# Side-chain replacements in a nanobody against an AsnC-family regulator

The surface covered by the nanobody comprised a helix, a β-strand with an exposed backbone edge, and the loops nearby. It belonged to an AsnC-family transcriptional regulator from Rhodobacterales, of which the sequence below may represent a single domain.

Target sequence: MSTCVFIQIRCRPGTTYRVAEEIALREIHSELYSTSGNFDLLMKLYIPKGEDVGVYINDHLLDIDGIERSLTTMTFKVF

Starting nanobody (VHH): EVQLVESGGGVVQPGRSLRLSCAASGFTFSDSPMHWVRQAPGKGLEWIGNIYASGLTNYNPSLKSLVTISRDDSTNTLYLQMNSLRAEDTAIYYCAKAKDGGHVYGAPEYLDYWGKGTLVTVSS

The predicted pose of the binder on its target:
Amino acid sequence: MSTCVFIQIRCRPGTTYRVAEEIALREIHSELYSTSGNFDLLMKLYIPKGEDVGVYINDHLLDIDGIERSLTTMTFKVF
Amino acid sequence: EVQLVESGGGVVQPGRSLRLSCAASGFTFSDSPMHWVRQAPGKGLEWIGNIYASGLTNYNPSLKSLVTISRDDSTNTLYLQMNSLRAEDTAIYYCAKAKDGGHVYGAPEYLDYWGKGTLVTVSS
């Protein structure tokens, strides 16, 4: 069973479009939005069954040039 | 109740190395990402890095060559190794974690549980 997570991403000024484009090229998200507030992007994605969430995020997201901060919110139950 | 207790701080001469420890209890340490954060006098919080349950680490790019984070799941202890200390490394050093299921990169203001900190003073 895959795990649904939400990731808020803060980008270096001027890099948000490039970061979003790279995420799209990697085809890792189910939804991706630009947002107001303390973060620039909000991403919904599913972590594949059997994967460690932290390792998956590190391997597929955190090496993208332009990401300064991220916050991952785990989900446990769908209502 | 989550408890985090840092130790190993003190006065140290420039150029020396220091290892800080964080004793953890009240949660399953082996499943939890853990973080180090510091706050220099008069400055804001500076995220040092994290370590995932797997042992995978991420570091603040400005500190990456100076620090190493490790963990010992058998003793529920988080470590910070600091090398070639300089006066600007004088700070209160905290271990911290997000609440269950949270993963944080580079954003210490979103960490939920904090130790009281241990003071490191780098002074000639």

Residues were numbered sequentially along each chain, not by an antibody convention. The binder's CDR2 loop lay against the target helix around Gly54, while CDR3 followed the target strand from Glu68 to Thr72. All structures were computed, so every effect on binding should be read as a prediction, not a measurement. Each variant was made from the best design so far, the incumbent, and compared with it.

## Y52N and Y110R

Binder Tyr52, in CDR2, rested on target Gly54. Binder Tyr110, in CDR3, lay against target Phe39 and Leu71 and hydrogen-bonded to target Asn38. Replacing the two tyrosines with asparagine and arginine, respectively, gave a poorer predicted binder, and the starting design remained the incumbent. No reliable pose emerged. Lost aromatic packing was a plausible cause, but neither replacement could be blamed individually.

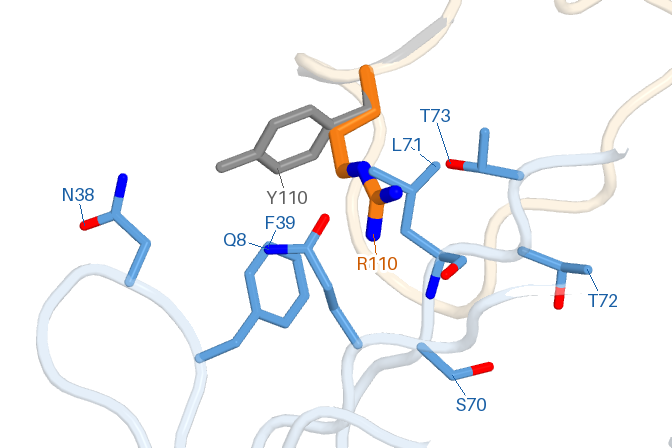
Y110R laid onto the earlier design's pose, with the old side chain in gray, the new one in orange, and target residues including Asn38, Phe39 and Leu71 in blue. These views use one predicted model apiece and draw its polar contacts as dashes; the description keeps to bonds found in a majority of the models.

## G106Y and Y110M

The backbone of Gly106, in CDR3, hydrogen-bonded to target Arg69. This glycine became tyrosine, while methionine replaced binder Tyr110 beside target Phe39 and Leu71. The variant underperformed in silico and was set aside. Its placement was uncertain, but a ring at 106 may have crowded the loop, and flexible methionine may have substituted poorly for a flat ring at 110.

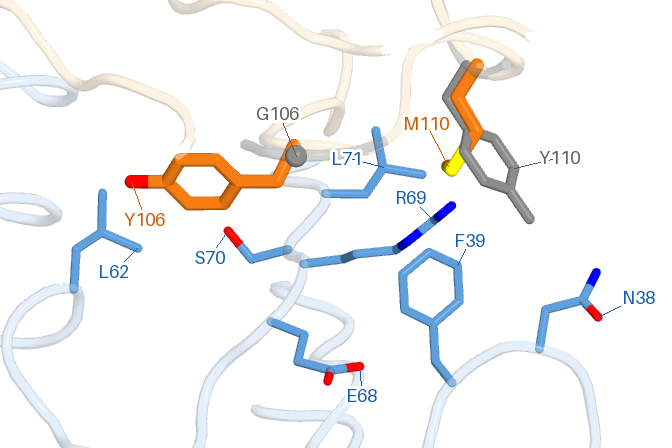
G106Y and Y110M superimposed on the earlier pose, near target Phe39, Arg69 and Leu71.

## G106Q

Binder Gly106, with its backbone bond to target Arg69, was changed alone to glutamine. The modelled interaction got weaker, and glycine stayed. New contacts could not be assigned, but the result suggested that even a flexible, polar side chain was hard to accommodate here.

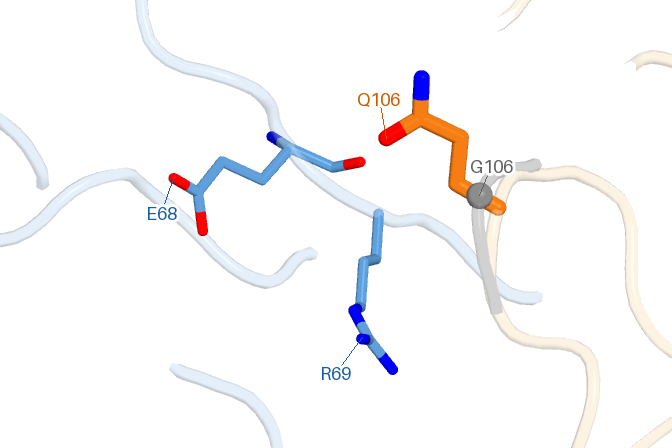
G106Q laid onto the earlier pose beside target Glu68 and Arg69.

## Y52K and Y105N

Tyr105, in CDR3, nestled against target Leu62, Glu68 and Arg69, and its main chain paired with that of target Ser70. It became asparagine, while lysine replaced binder Tyr52 over target Gly54. Together the replacements were predicted to weaken binding, and neither was kept. The model offered no dependable arrangement. Exchanging a broad ring for a polar group could have cost packing at either site.

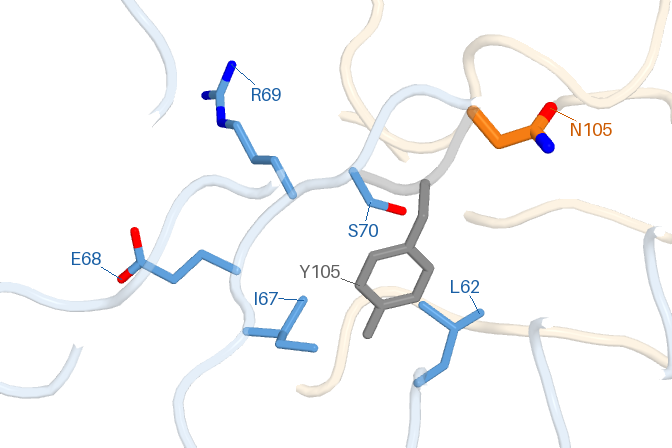
Y105N superimposed on the earlier pose among target Leu62, Glu68, Arg69 and Ser70.

## Y105R

Arginine took the place of binder Tyr105 next to target Leu62, Glu68 and Arg69. This variant was a poorer predicted binder and was dropped. Its contacts remained unresolved. Although arginine might in principle pair with target Glu68, its charge was probably a poor match for nonpolar Leu62 and positive Arg69.

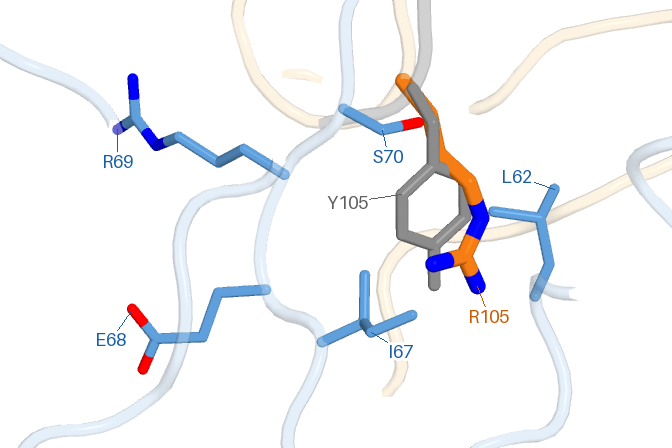
Y105R laid onto the earlier pose near target Leu62, Glu68 and Arg69.

## S54I and Y110N

Ser54, in CDR2, only grazed target Val55. It became isoleucine, while asparagine replaced binder Tyr110 at target Asn38, Phe39 and Leu71. The pair underperformed in silico, leaving the incumbent unchanged. Without a trustworthy pose, the effect of isoleucine could not be separated from the likely loss of packing at 110.

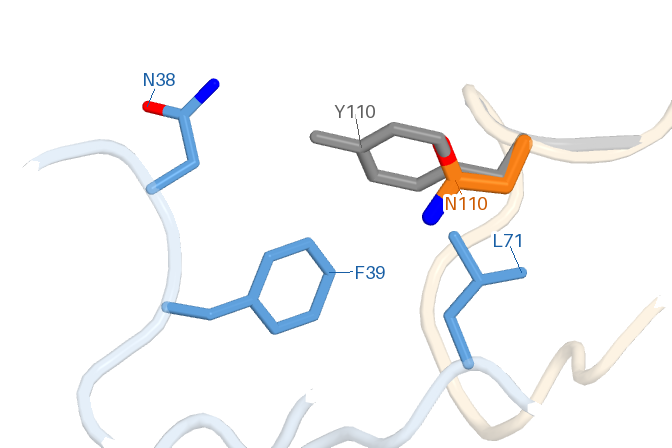
Y110N superimposed on the earlier pose beside target Asn38, Phe39 and Leu71.

## Y110S

Binder Tyr110, which covered target Phe39 and Leu71 and bonded to Asn38, was shortened to serine. The replacement was predicted to weaken binding and was not retained. The resulting geometry was uncertain, but serine offers a hydroxyl with neither the reach nor the nonpolar face of tyrosine. A need for that ring would also fit the variants carrying arginine, methionine and asparagine here.

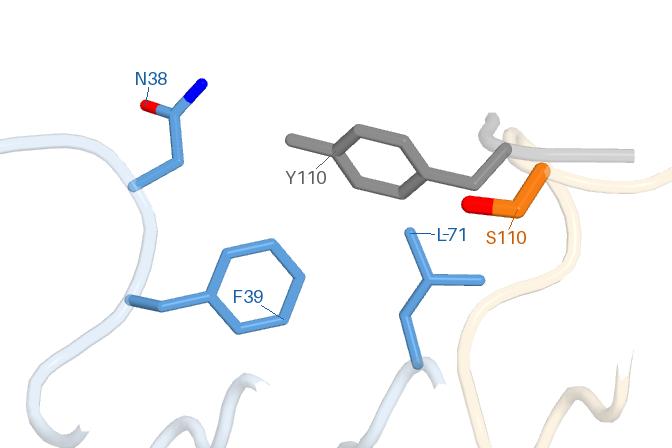
Y110S with target Asn38, Phe39 and Leu71.

## G106A

Alanine added a single methyl group at binder Gly106, whose backbone bonded to target Arg69. The modelled interaction became weaker, so glycine was kept. No pose could be trusted, but the results with tyrosine, glutamine and alanine suggested a shared explanation: the loop either had no room for a side chain or needed backbone angles that only glycine readily adopts.

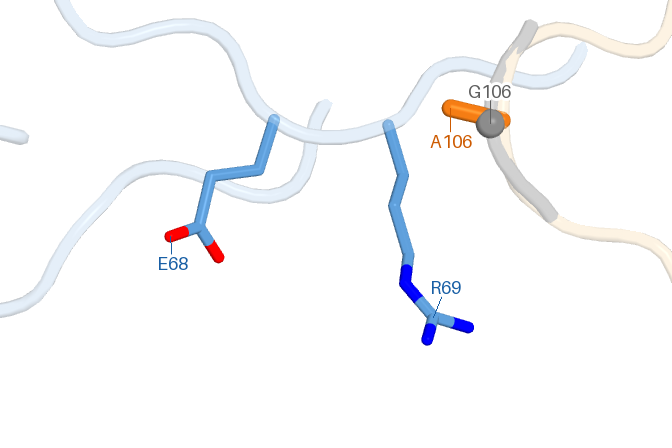
G106A laid onto the earlier pose next to target Glu68 and Arg69.

## Y105F

Phenylalanine removed the hydroxyl of binder Tyr105 while preserving the ring that met target Leu62, Glu68 and Arg69. The variant underperformed the starting design in silico and was discarded. It could not be placed with confidence. The hydroxyl apparently mattered, although the starting contacts did not explain why, since the hydrogen bond to target Ser70 used only backbone atoms.

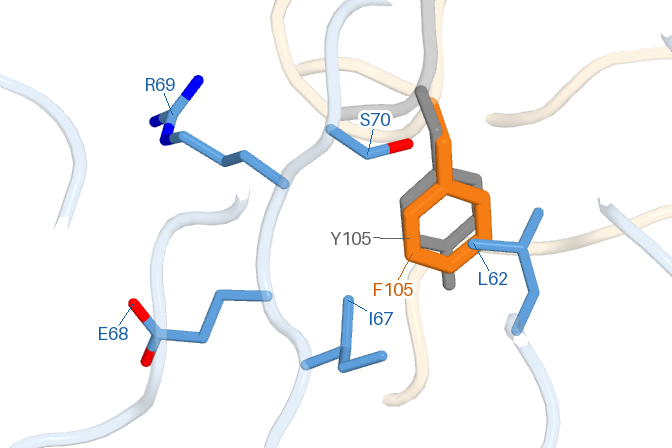
Y105F among target Leu62, Ile67, Glu68, Arg69 and Ser70.

## Y52W and G102I

Binder Tyr52, on target Gly54, became tryptophan, and CDR3 Gly102, which merely brushed target Thr72, became isoleucine. The result was a far better predicted binder, and it became the incumbent with both replacements.

Trp52 still lay on target Gly54, Ile102 met target Thr73, and binder Gly101 gained a main-chain hydrogen bond with the backbone of target Met74. Glycine leaves a flat patch on a helix, which a broad indole may have covered well. Isoleucine, being β-branched, favors an extended backbone and may have helped CDR3 pair farther along the target strand. Neither replacement was tested alone, so the credit could not be divided.

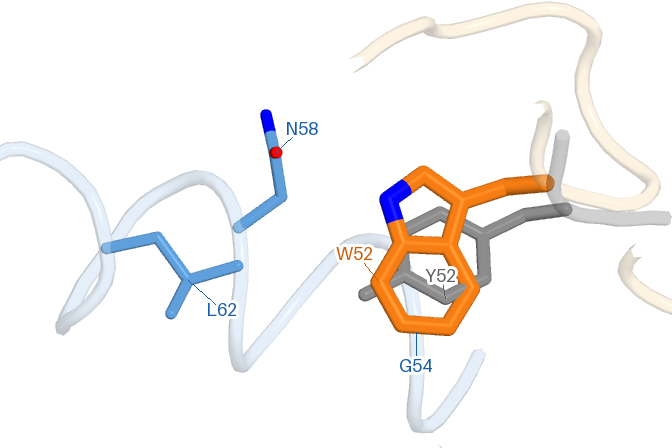
Y52W beside target Gly54, Asn58 and Leu62.

## A107G

Ala107, in CDR3, leaned on target Arg69 and was replaced by glycine. The modelled interaction got much stronger, and Gly107 joined Trp52 and Ile102 in the incumbent.

Gly107 itself scarcely reached target Arg69. Elsewhere, however, binder Trp52 gained a hydrogen bond to target Asn58, and binder His103 came against target Val53. Removing the methyl group may have relieved strain and let the binder settle differently, trading a local contact for a better overall fit.

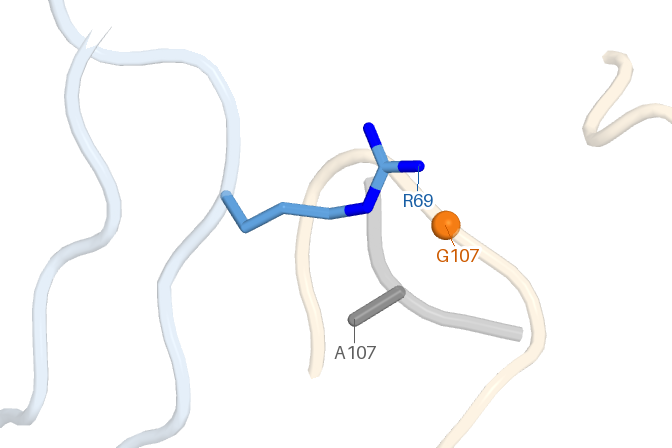
A107G next to target Arg69.

## G101D and Y105F

Binder Gly101, paired through its backbone with target Met74, became aspartate. Binder Tyr105, now lying against target Leu62 and Arg69 and still paired with Ser70, became phenylalanine. This variant underperformed by a wide margin in silico and was set aside. Its binding mode was unclear. Y105F had already been unfavorable alone in the starting design, so any additional cost of aspartate remained unknown.

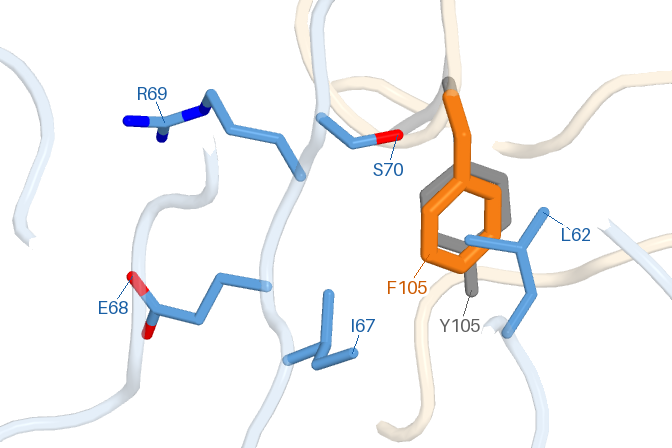
Y105F with target Leu62, Ile67, Arg69 and Ser70.

## N58F

The binder's Asn58, in CDR2, hydrogen-bonded to a helix residue of the same name and number, the target's Asn58. Placing phenylalanine on the binder side was predicted to weaken binding greatly, and the incumbent stood. No new contacts could be established. Phenylalanine lacks the amide's donor and acceptor, so a lost hydrogen bond, added bulk or both were likely responsible.

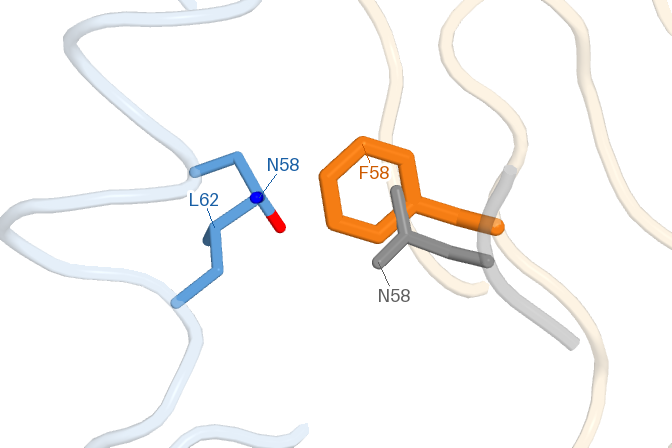
Binder replacement N58F near target Asn58 and Leu62.

## N58Y

Tyrosine replaced the same binder asparagine, the hydrogen-bonding partner of target Asn58. The variant was a much poorer predicted binder and was not carried forward. Its pose was also unreliable. Since a hydroxyl did not rescue the ring, the position seemed to need a compact side chain with its polar group at the proper distance.

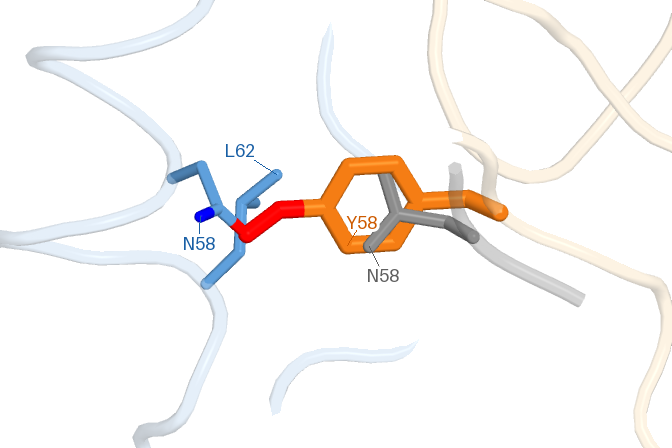
Binder replacement N58Y near target Asn58 and Leu62.

## Y105Q

Glutamine was substituted for binder Tyr105, whose ring touched target Leu62 and Arg69. The modelled interaction became far weaker, and tyrosine remained. The complex was too uncertain to interpret directly. Taken with the asparagine, arginine and phenylalanine variants, the result suggested that neither polarity nor a ring sufficed alone.

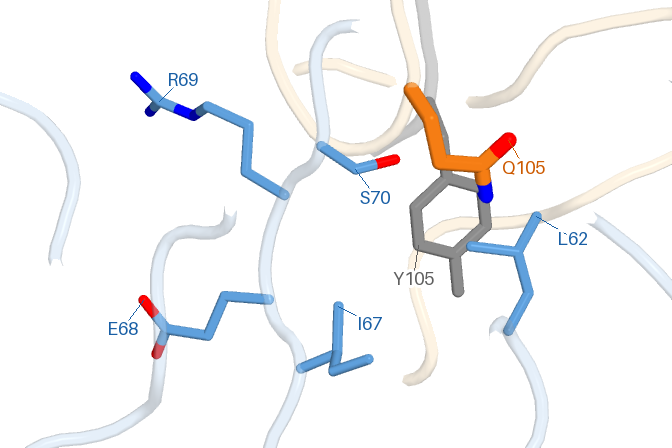
Y105Q among target Leu62, Ile67, Arg69 and Ser70.

## H103W

His103, in CDR3, touched target Val53 and shared a backbone hydrogen bond with target Thr72. With tryptophan in its place, the variant outperformed the incumbent in silico and succeeded it.

Trp103 kept the backbone bond and spread across target Val53, Thr72 and Met74. The larger, more hydrophobic indole probably filled the space between helix and strand better than imidazole had. Binder Tyr105 also gained contact with target Ile67, while binder Gly106 lost its hydrogen bond to target Arg69. That loss suggested that the value of Gly106 lay more in its size or flexibility than in this bond.

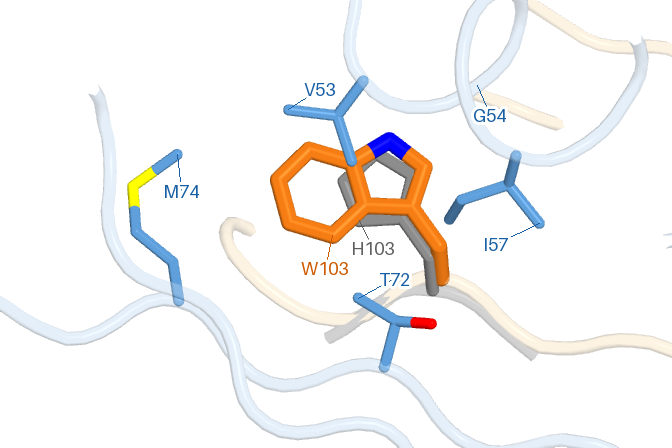
H103W with target Val53, Ile57, Thr72 and Met74.

## The design carrying Y52W, G102I, H103W and A107G

The best design overall combined these four replacements and was a far better predicted binder than the starting nanobody. Its interface was modelled with confidence.

Final sequence: EVQLVESGGGVVQPGRSLRLSCAASGFTFSDSPMHWVRQAPGKGLEWIGNIWASGLTNYNPSLKSLVTISRDDSTNTLYLQMNSLRAEDTAIYYCAKAKDGIWVYGGPEYLDYWGKGTLVTVSS

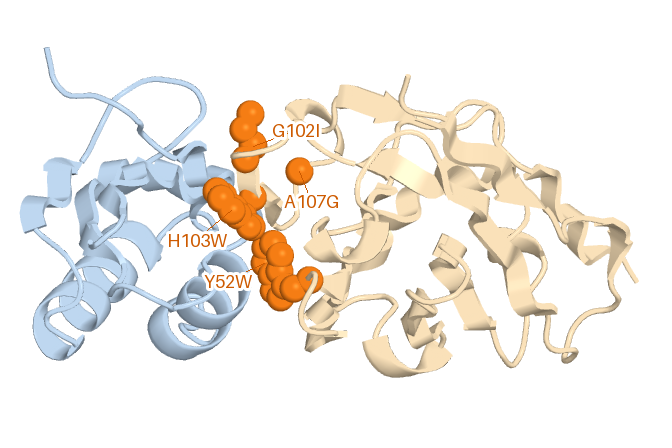
The whole final complex, with the target in pale blue, the binder in pale orange, and side chains that differ from the start as orange spheres.

## What the predictions favored

Against the target helix, the predictions favored broad packing beside a compact polar group. Binder Trp52 covered target Gly54 and Asn58, binder Leu56 lay on target Val55 and Asn58, and both Trp52 and the binder's Asn58 hydrogen-bonded to the target's Asn58.

Along the strand, they favored backbone pairing of binder Gly101, Trp103 and Tyr105 with target Met74, Thr72 and Ser70, respectively. Large aromatic side chains accompanied this pairing: Trp103 between target Val53 and Met74, Tyr105 against target Leu62 and Ile67, and Tyr110 over target Phe39 and Leu71. Binder Glu109 supplied a negative charge for a salt bridge with target Arg69. Glycine was preferred at binder positions 106 and 107, while Ile102 and Trp52 were supported only as a pair.

The changes to avoid in the binder, by these predictions, were a bulky ring at 58, added side chains at 106, and giving up tyrosine at 110 or 105, where even phenylalanine fell short at the latter.